# Substitutions in a nanobody against a PqqD family peptide modification chaperone

The starting design is a 125-residue nanobody whose CDR3 lies along a strand of its target, a PqqD family peptide modification chaperone, and reaches the neighbouring helices. All structures and all effects on binding are computed, not measured.

Target sequence: MIGRVNMTIALEDKVQRHTELVFAHMGNEVVMMSEDQSDYLGLNGVASRIWEMLEQPLAVDVVCTKLQQEFEVSKEQCEQDVLLFLNEMQQRNLIQVLSS

Starting nanobody: EVQLVESGGGVVQPGGSLRLSCAASGFTFSDYHMSWVRQAPGKGPEWVSSINTEGEVIFYADSVKGRFTISRDNSKNTLYLQMNSLRPEDTALYYCARDEVIRRPLFYVVTVDHSSQGTLVTVSS

Folding the sequences together gives this model.
């Protein structure tokens, strides 16, 4: 049925990484092997920080606010990059959008 | 014709070392990211390490970090994996892979587009 599944994540949405994912750290970066295939996903330092934050549920705009406290980035650029990242993670079933 | 031929596998005692080589032909080696992947008996593939086109950006799985060293020599079209302090759980078929990278602002996807047949590494006493 239609819901937030396959829909673009918005700034007010609350998101969290799935709890039973296998990933590895490579310095400041996180790497996840996507399945039995040789395909893998690498997160840069900023995205790896987002990944760490999402151990707990957070609204996307809160994620962006926290990132602006840690990195020199405009609000607009931060929101664009974070939303693109989170939508890709959702499409890969790596994060979930919470109903509350 | 893309060809990847690896060598250097064998039987070694725990704590020992091996160096794998992967000779590339049929493409411009220096234009491609490369990876090492291993597959233990009865398990799915496990990514080991990746290296970018110029050897400046290198990644390792946590299970091998500090023990394995990936390198490349673009003048010889050869990829290497130096494996030190080997453990029984490192026993696997090791193969090299040519990767394609899809970049986005905060992340990238690396997918294998060609791989070698593999060389067996057995670590046992």
């Amino acid at each position: 049925m239609i819901g937030r599944v396959n829909m673009t994540i918005a700034l007010e949405d609350k998101v969290q990484r799935h709890t039973e994912l296998v990933f590895a750290h490579m310095g400041n970066e996180v790497v996840m092997m996507s399945e039995d295939q040789s395909d893998y996903l690498g997160l840069n330092g900023v995205a790896s920080r987002i990944w760490e934050m999402l151990e707990q549920p957070l609204a996307v705009d809160v994620v962006c606010t926290k990132l602006q406290q840690e990195f020199e980035v405009s609000k607009e650029q931060c929101e664009q990059d974070v939303l693109l990242f989170l939508n890709e993670m959702q499409q890969r079933n790596l994060i979930q959008v919470l109903s509350s | 014709e893309v060809q990847l031929v690896e060598s250097g596998g064998g039987v070694v005692q725990p704590g020992g070392s091996l160096r794998l080589s992967c000779a590339a032909s049929g493409f411009t080696f220096s234009d491609y990211h490369m990876s090492w992947v291993r597959q233990a008996p009865g398990k799915g593939p496990e990514w080991v390490s990746s290296i970018n086109t110029e050897g400046e950006v290198i990644f390792y799985a946590d299970s091998v970090k500090g023990r394995f060293t990936i390198s490349r020599d673009n003048s010889k079209n050869t990829l290497y994996l130096q494996m030190n302090s080997l453990r029984p759980e490192d026993t696997a078929l090791y193969y090299c892979a040519r990767d394609e990278v899809i970049r986005r602002p905060l992340f990238y996807v690396v997918t294998v587009d060609h791989s070698s047949q593999g060389t067996l590494v057995t670590v046992s006493s």

Numbering is sequential along each chain and follows no antibody scheme. The binder's Leu106, Tyr108 and Val110 form backbone hydrogen bonds with target Asn44, Gly42 and Tyr40, respectively, while its Leu106 and Phe107 rest against target Phe85. Outside CDR3, binder Trp47 meets target Met33, and binder Ser50 meets target Tyr40.

## 1. S50I

S50I, just ahead of CDR2, is expected to enhance affinity greatly. Isoleucine touches target Tyr40 as serine did, but offers the ring more nonpolar surface. Nearby, binder Trp47 gains a hydrogen bond to the target's Gln37 backbone, the backbone of binder Ile58 bonds to Tyr40, and binder Phe59 reaches target Met33, suggesting that the whole patch seats better. This mutant becomes the current lead.

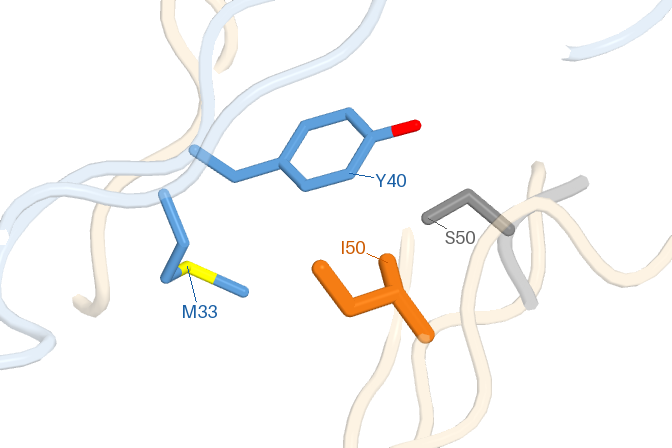
S50I beside target Met33 and Tyr40, with the old side chain gray, the new one orange and target residues blue. In every panel, a dashed line is a polar contact in that particular model; the text counts only contacts that most of the models share.

## 2. I58L+F59N

With I58L+F59N, at the end of CDR2, predicted binding is reduced. Leu58 contacts target Met26 and Tyr40 but lacks the backbone hydrogen bond. Where Phe59 covered target Met33 and Tyr40, Asn59 only grazes Val31 and Tyr40, probably being too small and polar for this surface.

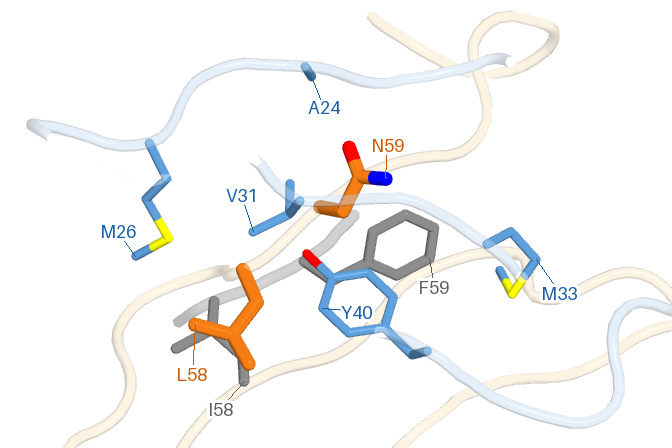
I58L+F59N with target Met26, Val31, Met33 and Tyr40.

## 3. I58E+F59A

I58E+F59A is predicted to destabilize the complex severely. The binder cannot be placed reliably, so its new contacts are unknown. Adding a charge and removing a ring plausibly undoes the hydrophobic fit against target Met33 and Tyr40.

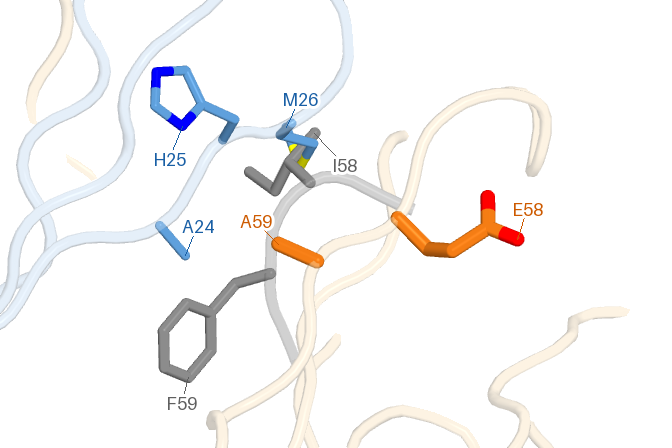
I58E+F59A near target Ala24, His25 and Met26, with the old binder overlaid on the new pose.

## 4. V57P+F59L

The modelled interface deteriorates with V57P+F59L. Pro57, like valine, only brushes target Met26. Leu59 lies against target Val31 and Met33 but leaves Tyr40. Binder His33 gains a hydrogen bond to Tyr40, while binder Ile58 and Thr111 lose theirs to the target. Either substitution could contribute.

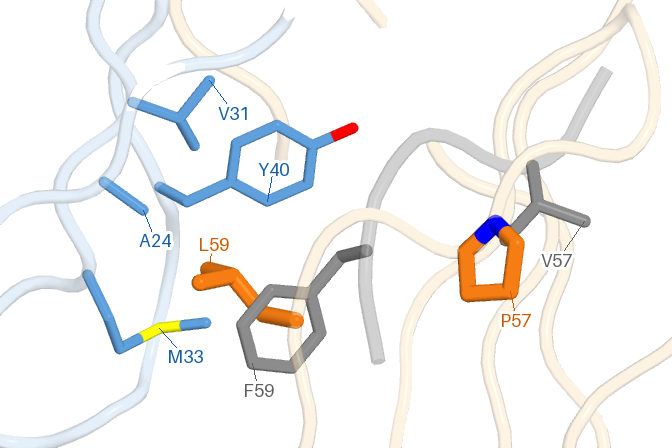
V57P+F59L with target Val31, Met33 and Tyr40.

## 5. F59L

F59L alone is also expected to hurt. Leucine merely skims target Met26, Val31 and Met33, and the hydrogen bonds gained with S50I disappear. The phenylalanine ring may help hold its neighbours in position.

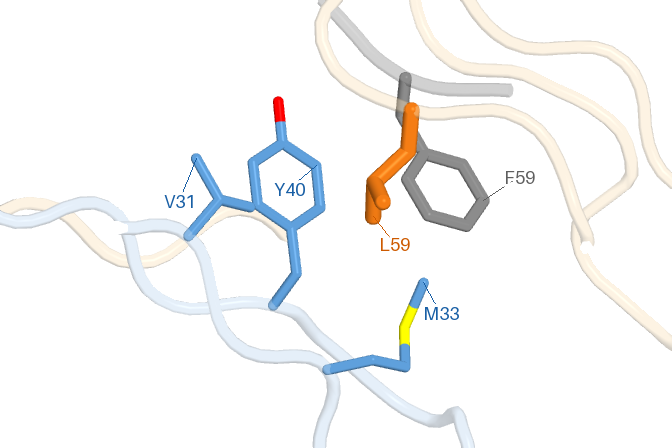
F59L beside target Val31, Met33 and Tyr40.

## 6. I58V

I58V is expected to reduce affinity. Valine still touches target Tyr40, but the backbone hydrogen bond is gone. Since both side chains are beta-branched, isoleucine's extra carbon appears to matter for the fit.

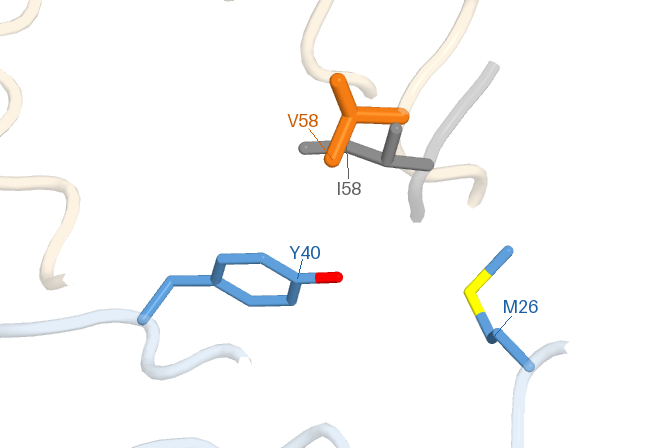
I58V with target Met26 and Tyr40.

## 7. F59V

Predicted binding is sharply reduced by F59V. Valine seems too short to reach target Met33 and Tyr40, and makes no lasting contact. Binder Trp47 and Ile58 lose hydrogen bonds, and a new one from binder Tyr108 to target Glu29 does not appear to compensate.

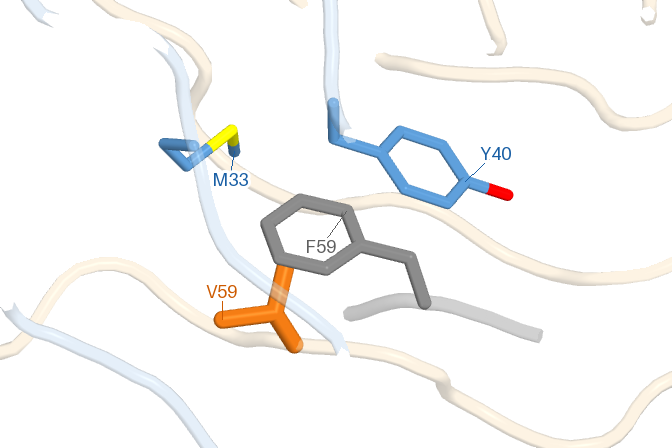
F59V with target Met33 and Tyr40.

## 8. H33F+T111K

H33F+T111K is predicted to stabilize the complex. Binder position 33, in CDR1, has no persistent target contact before or after. In CDR3, Thr111 hydrogen-bonded to target Ser38 and Asp39, whereas Lys111 lies against Asp39, where opposite charges may attract. Binder Pro105 also gains contact with target Asp81. The separate effects of the substitutions are unknown, and both join S50I in the current lead.

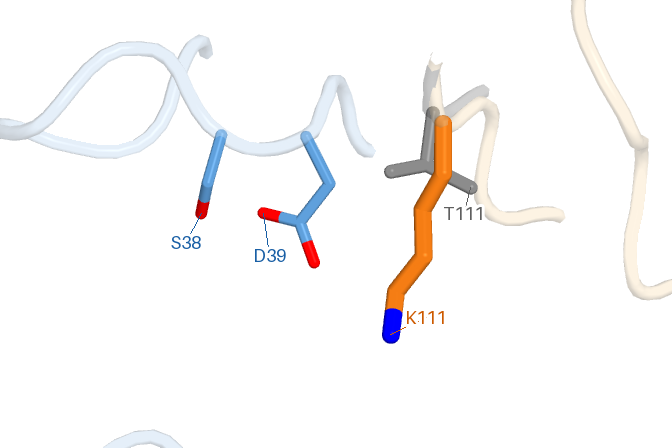
T111K beside target Ser38 and Asp39.

## 9. I50V+I58V

I50V+I58V is expected to hurt. Both valines still touch target Tyr40, but that residue loses its hydrogen bond with the binder's position 58 backbone and its contact with binder Phe59. The result agrees with I58V alone and leaves the role of I50V open.

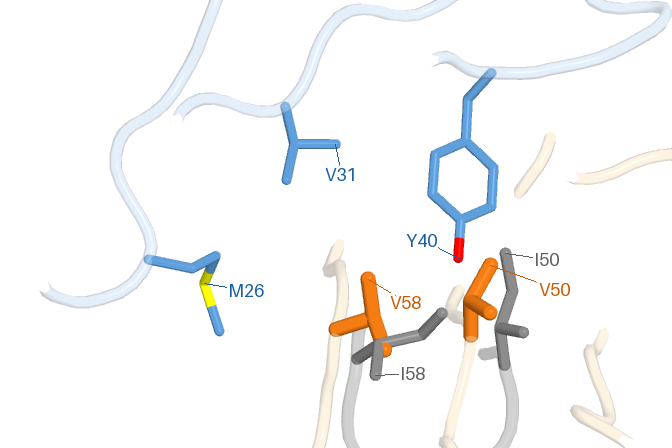
I50V+I58V with target Met26, Val31 and Tyr40.

## 10. I58M+F59L

The modelled interface deteriorates markedly with I58M+F59L. Both positions let go of target Tyr40, leaving only glancing contacts: Met58 with target Met26, and Leu59 with target Ala24, Val31 and Met33. Hydrophobicity without a matching shape seems insufficient.

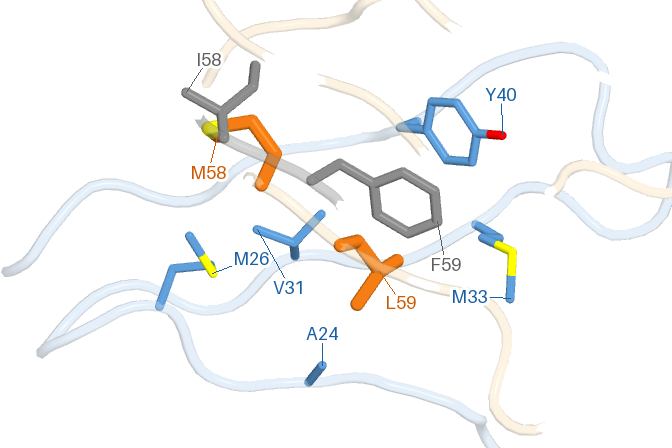
I58M+F59L with target Ala24, Met26, Val31, Met33 and Tyr40.

## 11. I50S+F59I

Predicted binding is improved by I50S+F59I. The restored Ser50 both touches target Tyr40 and hydrogen-bonds to it. Ile59 keeps Tyr40 and exchanges target Met33 for Val31, which binder Ile58 now also reaches while giving up its backbone hydrogen bond. Isoleucine was much preferred at 50 alongside Phe59, so the positions may be coupled, although F59I is not tested alone. The current lead now carries H33F+F59I+T111K.

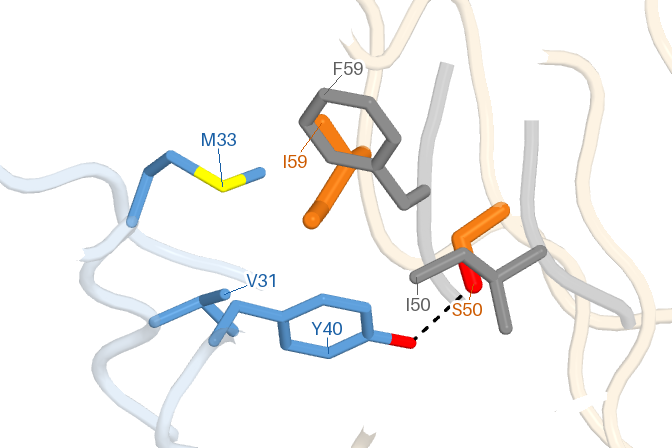
I50S+F59I with target Val31, Met33 and Tyr40.

## 12. V57R+I58M

V57R+I58M is expected to reduce affinity greatly. Arg57 meets target Met26 more fully than valine did, but Met58 trades isoleucine's hold on target Met26, Val31 and Tyr40 for faint contact with His25 and Met26. Binder Trp47 also loses contacts with target Gln37 and Tyr40.

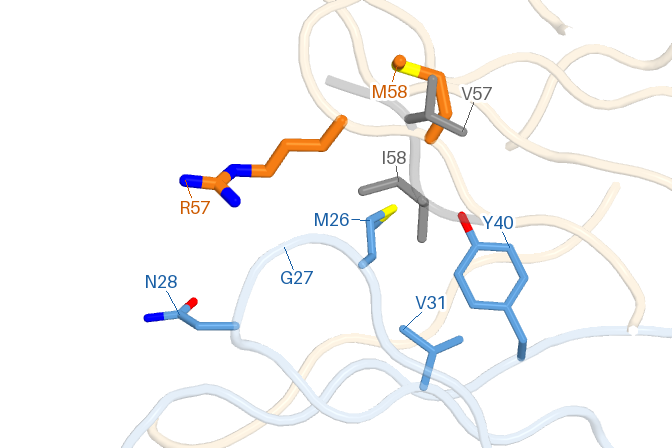
V57R+I58M with target Met26, Gly27, Asn28, Val31 and Tyr40.

## 13. T53E+I58M

T53E+I58M is predicted to destabilize the complex strongly. Position 53, in CDR2, forms no stable target contact with either side chain. Met58 only grazes target Met26, and binder Trp47 again loses contacts, making I58M the likelier cause.

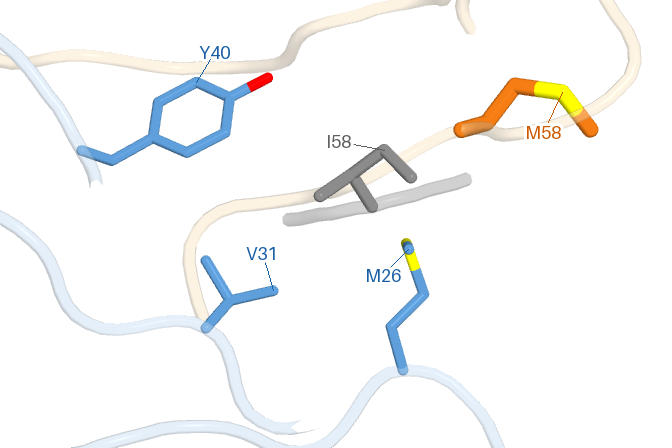
I58M with target Met26, Val31 and Tyr40.

## 14. I58E

I58E is expected to hurt badly. Glutamate keeps none of isoleucine's contacts with target Met26, Val31 and Tyr40, probably because burying a carboxylate there is costly. Binder Trp47 loses its hydrogen bond to the target's Gln37 backbone as well.

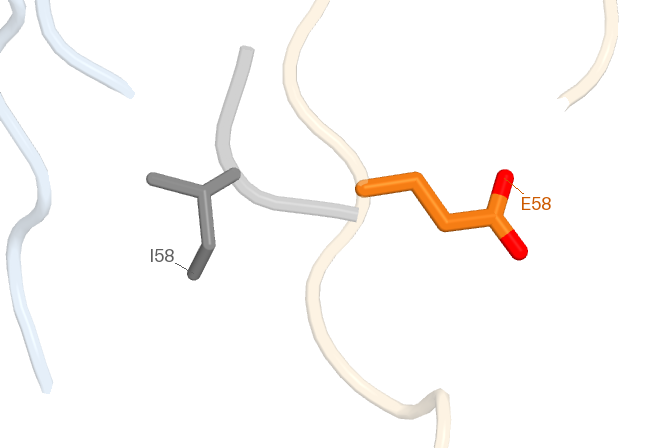
I58E, with the old binder overlaid on the new pose and no target residue near enough to draw.

## 15. E56R+V57L

With E56R+V57L, in CDR2, predicted binding is greatly reduced. Glu56 rested against target Met26, whereas Arg56 finds no lasting partner. Leu57 takes up contact with Met26, but binder Trp47 loses contacts with target Gln37 and Tyr40. Either the charge reversal or the added bulk could shift the loop.

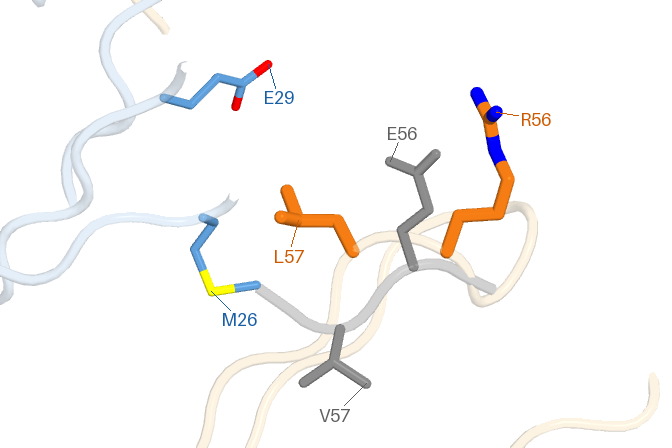
E56R+V57L with target Met26 and Glu29.

## 16. S50Y+I58Y

The modelled interface deteriorates severely with S50Y+I58Y. Tyr50 touches target Tyr40 without serine's hydrogen bond, Tyr58 disengages from the target, and binder Trp47 loses its hold on target Gln37. The large rings may crowd the patch.

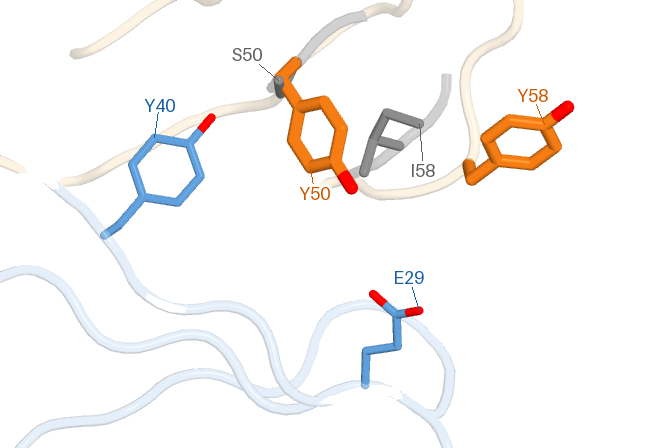
S50Y+I58Y near target Glu29 and Tyr40, with the old binder overlaid on the new pose.

## 17. I58M

I58M alone is expected to reduce affinity sharply. Methionine leaves target Val31 and Tyr40 and scarcely reaches Met26, while binder Trp47 and Ser50 lose hydrogen bonds. A flexible, unbranched chain apparently cannot replace isoleucine, which could account for the earlier pairs containing I58M.

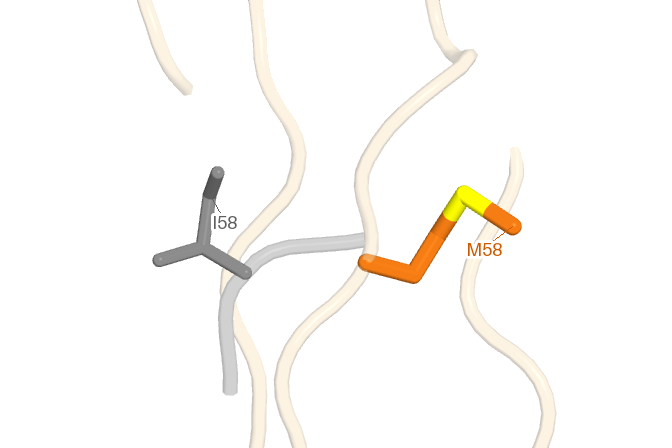
I58M, with the old binder superposed on the new pose and no target residue within drawing range.

## 18. E56L+I59T

E56L+I59T is predicted to destabilize the complex greatly. Leu56 lacks glutamate's contact with target Met26, and Thr59 meets Met26 in place of target Val31 and Tyr40. Binder Trp47 parts from target Gln37. A smaller, polar residue at 59 may suit the patch poorly, though neither substitution is isolated.

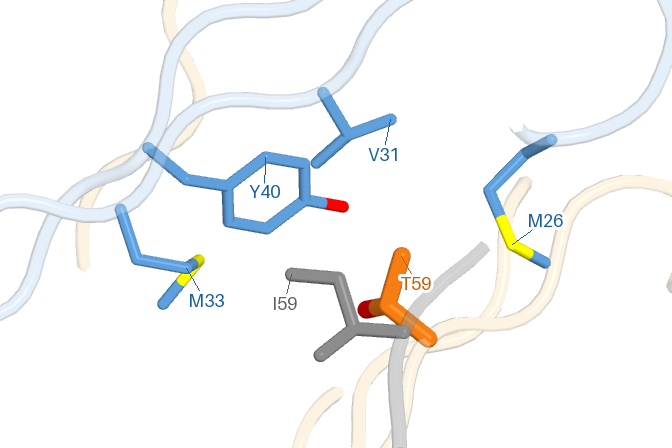
I59T with target Met26, Val31, Met33 and Tyr40.

## 19. S50T+I58E

Predicted binding is much reduced with S50T+I58E. Thr50 keeps a hydroxyl yet no longer engages target Tyr40, and Glu58 only brushes target Met26. I58E alone carries a large penalty, so the effect of threonine is unresolved.

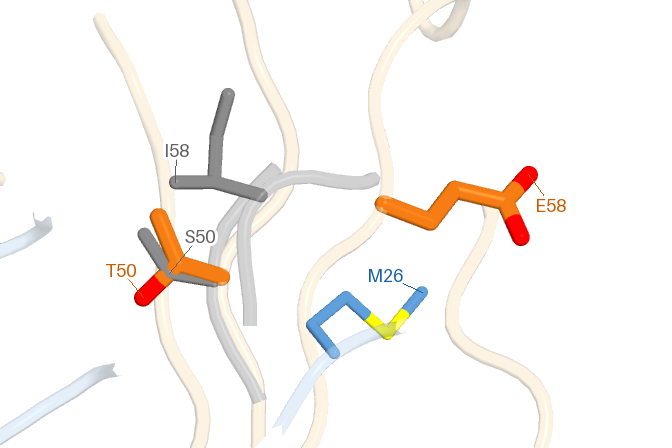
S50T+I58E near target Met26, with the old binder overlaid on the new pose.

## The best design and what the target favors

Mutant 11 ranks highest. It differs from the start by H33F+F59I+T111K, its predicted binding is greatly improved, and its interface is modelled with confidence.

Final nanobody: EVQLVESGGGVVQPGGSLRLSCAASGFTFSDYFMSWVRQAPGKGPEWVSSINTEGEVIIYADSVKGRFTISRDNSKNTLYLQMNSLRPEDTALYYCARDEVIRRPLFYVVKVDHSSQGTLVTVSS

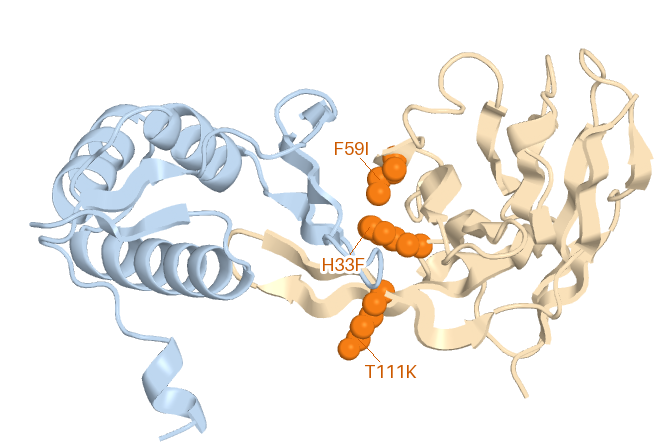
The final complex, with the target pale blue, the binder pale orange and the side chains that differ from the start as orange spheres.

The predictions favor a binder that engages two adjoining surfaces. On one, CDR3 pairs its backbone with target Tyr40, Gly42 and Asn44, while binder Leu106 and Phe107 supply hydrophobic side chains around target Leu41, Leu43, Val46 and Phe85. Binder residues 105 to 110 are never varied, so their importance is inferred from contacts alone. Binder Lys111, beside target Asp39, is favored in combination with binder Phe33.

The other surface, formed by target Met26, Val31, Met33 and Tyr40, favors closely fitting nonpolar side chains. Isoleucine at binder position 58 outranks every alternative tried. Positions 50 and 59 are best chosen together: Ile50 suits Phe59, but Ser50 with Ile59 ranks higher. The best design also retains Glu56 and Val57, along with Trp47, whose hydrogen bond to the target's Gln37 backbone is lost in many poorer mutants.

The predictions disfavor glutamate, methionine or valine at binder position 58, and leucine or valine in place of Phe59. Polar residues at 59, tyrosines at 50 and 58, and changes at 56 or 57 also fare poorly, although these are seen only in paired substitutions.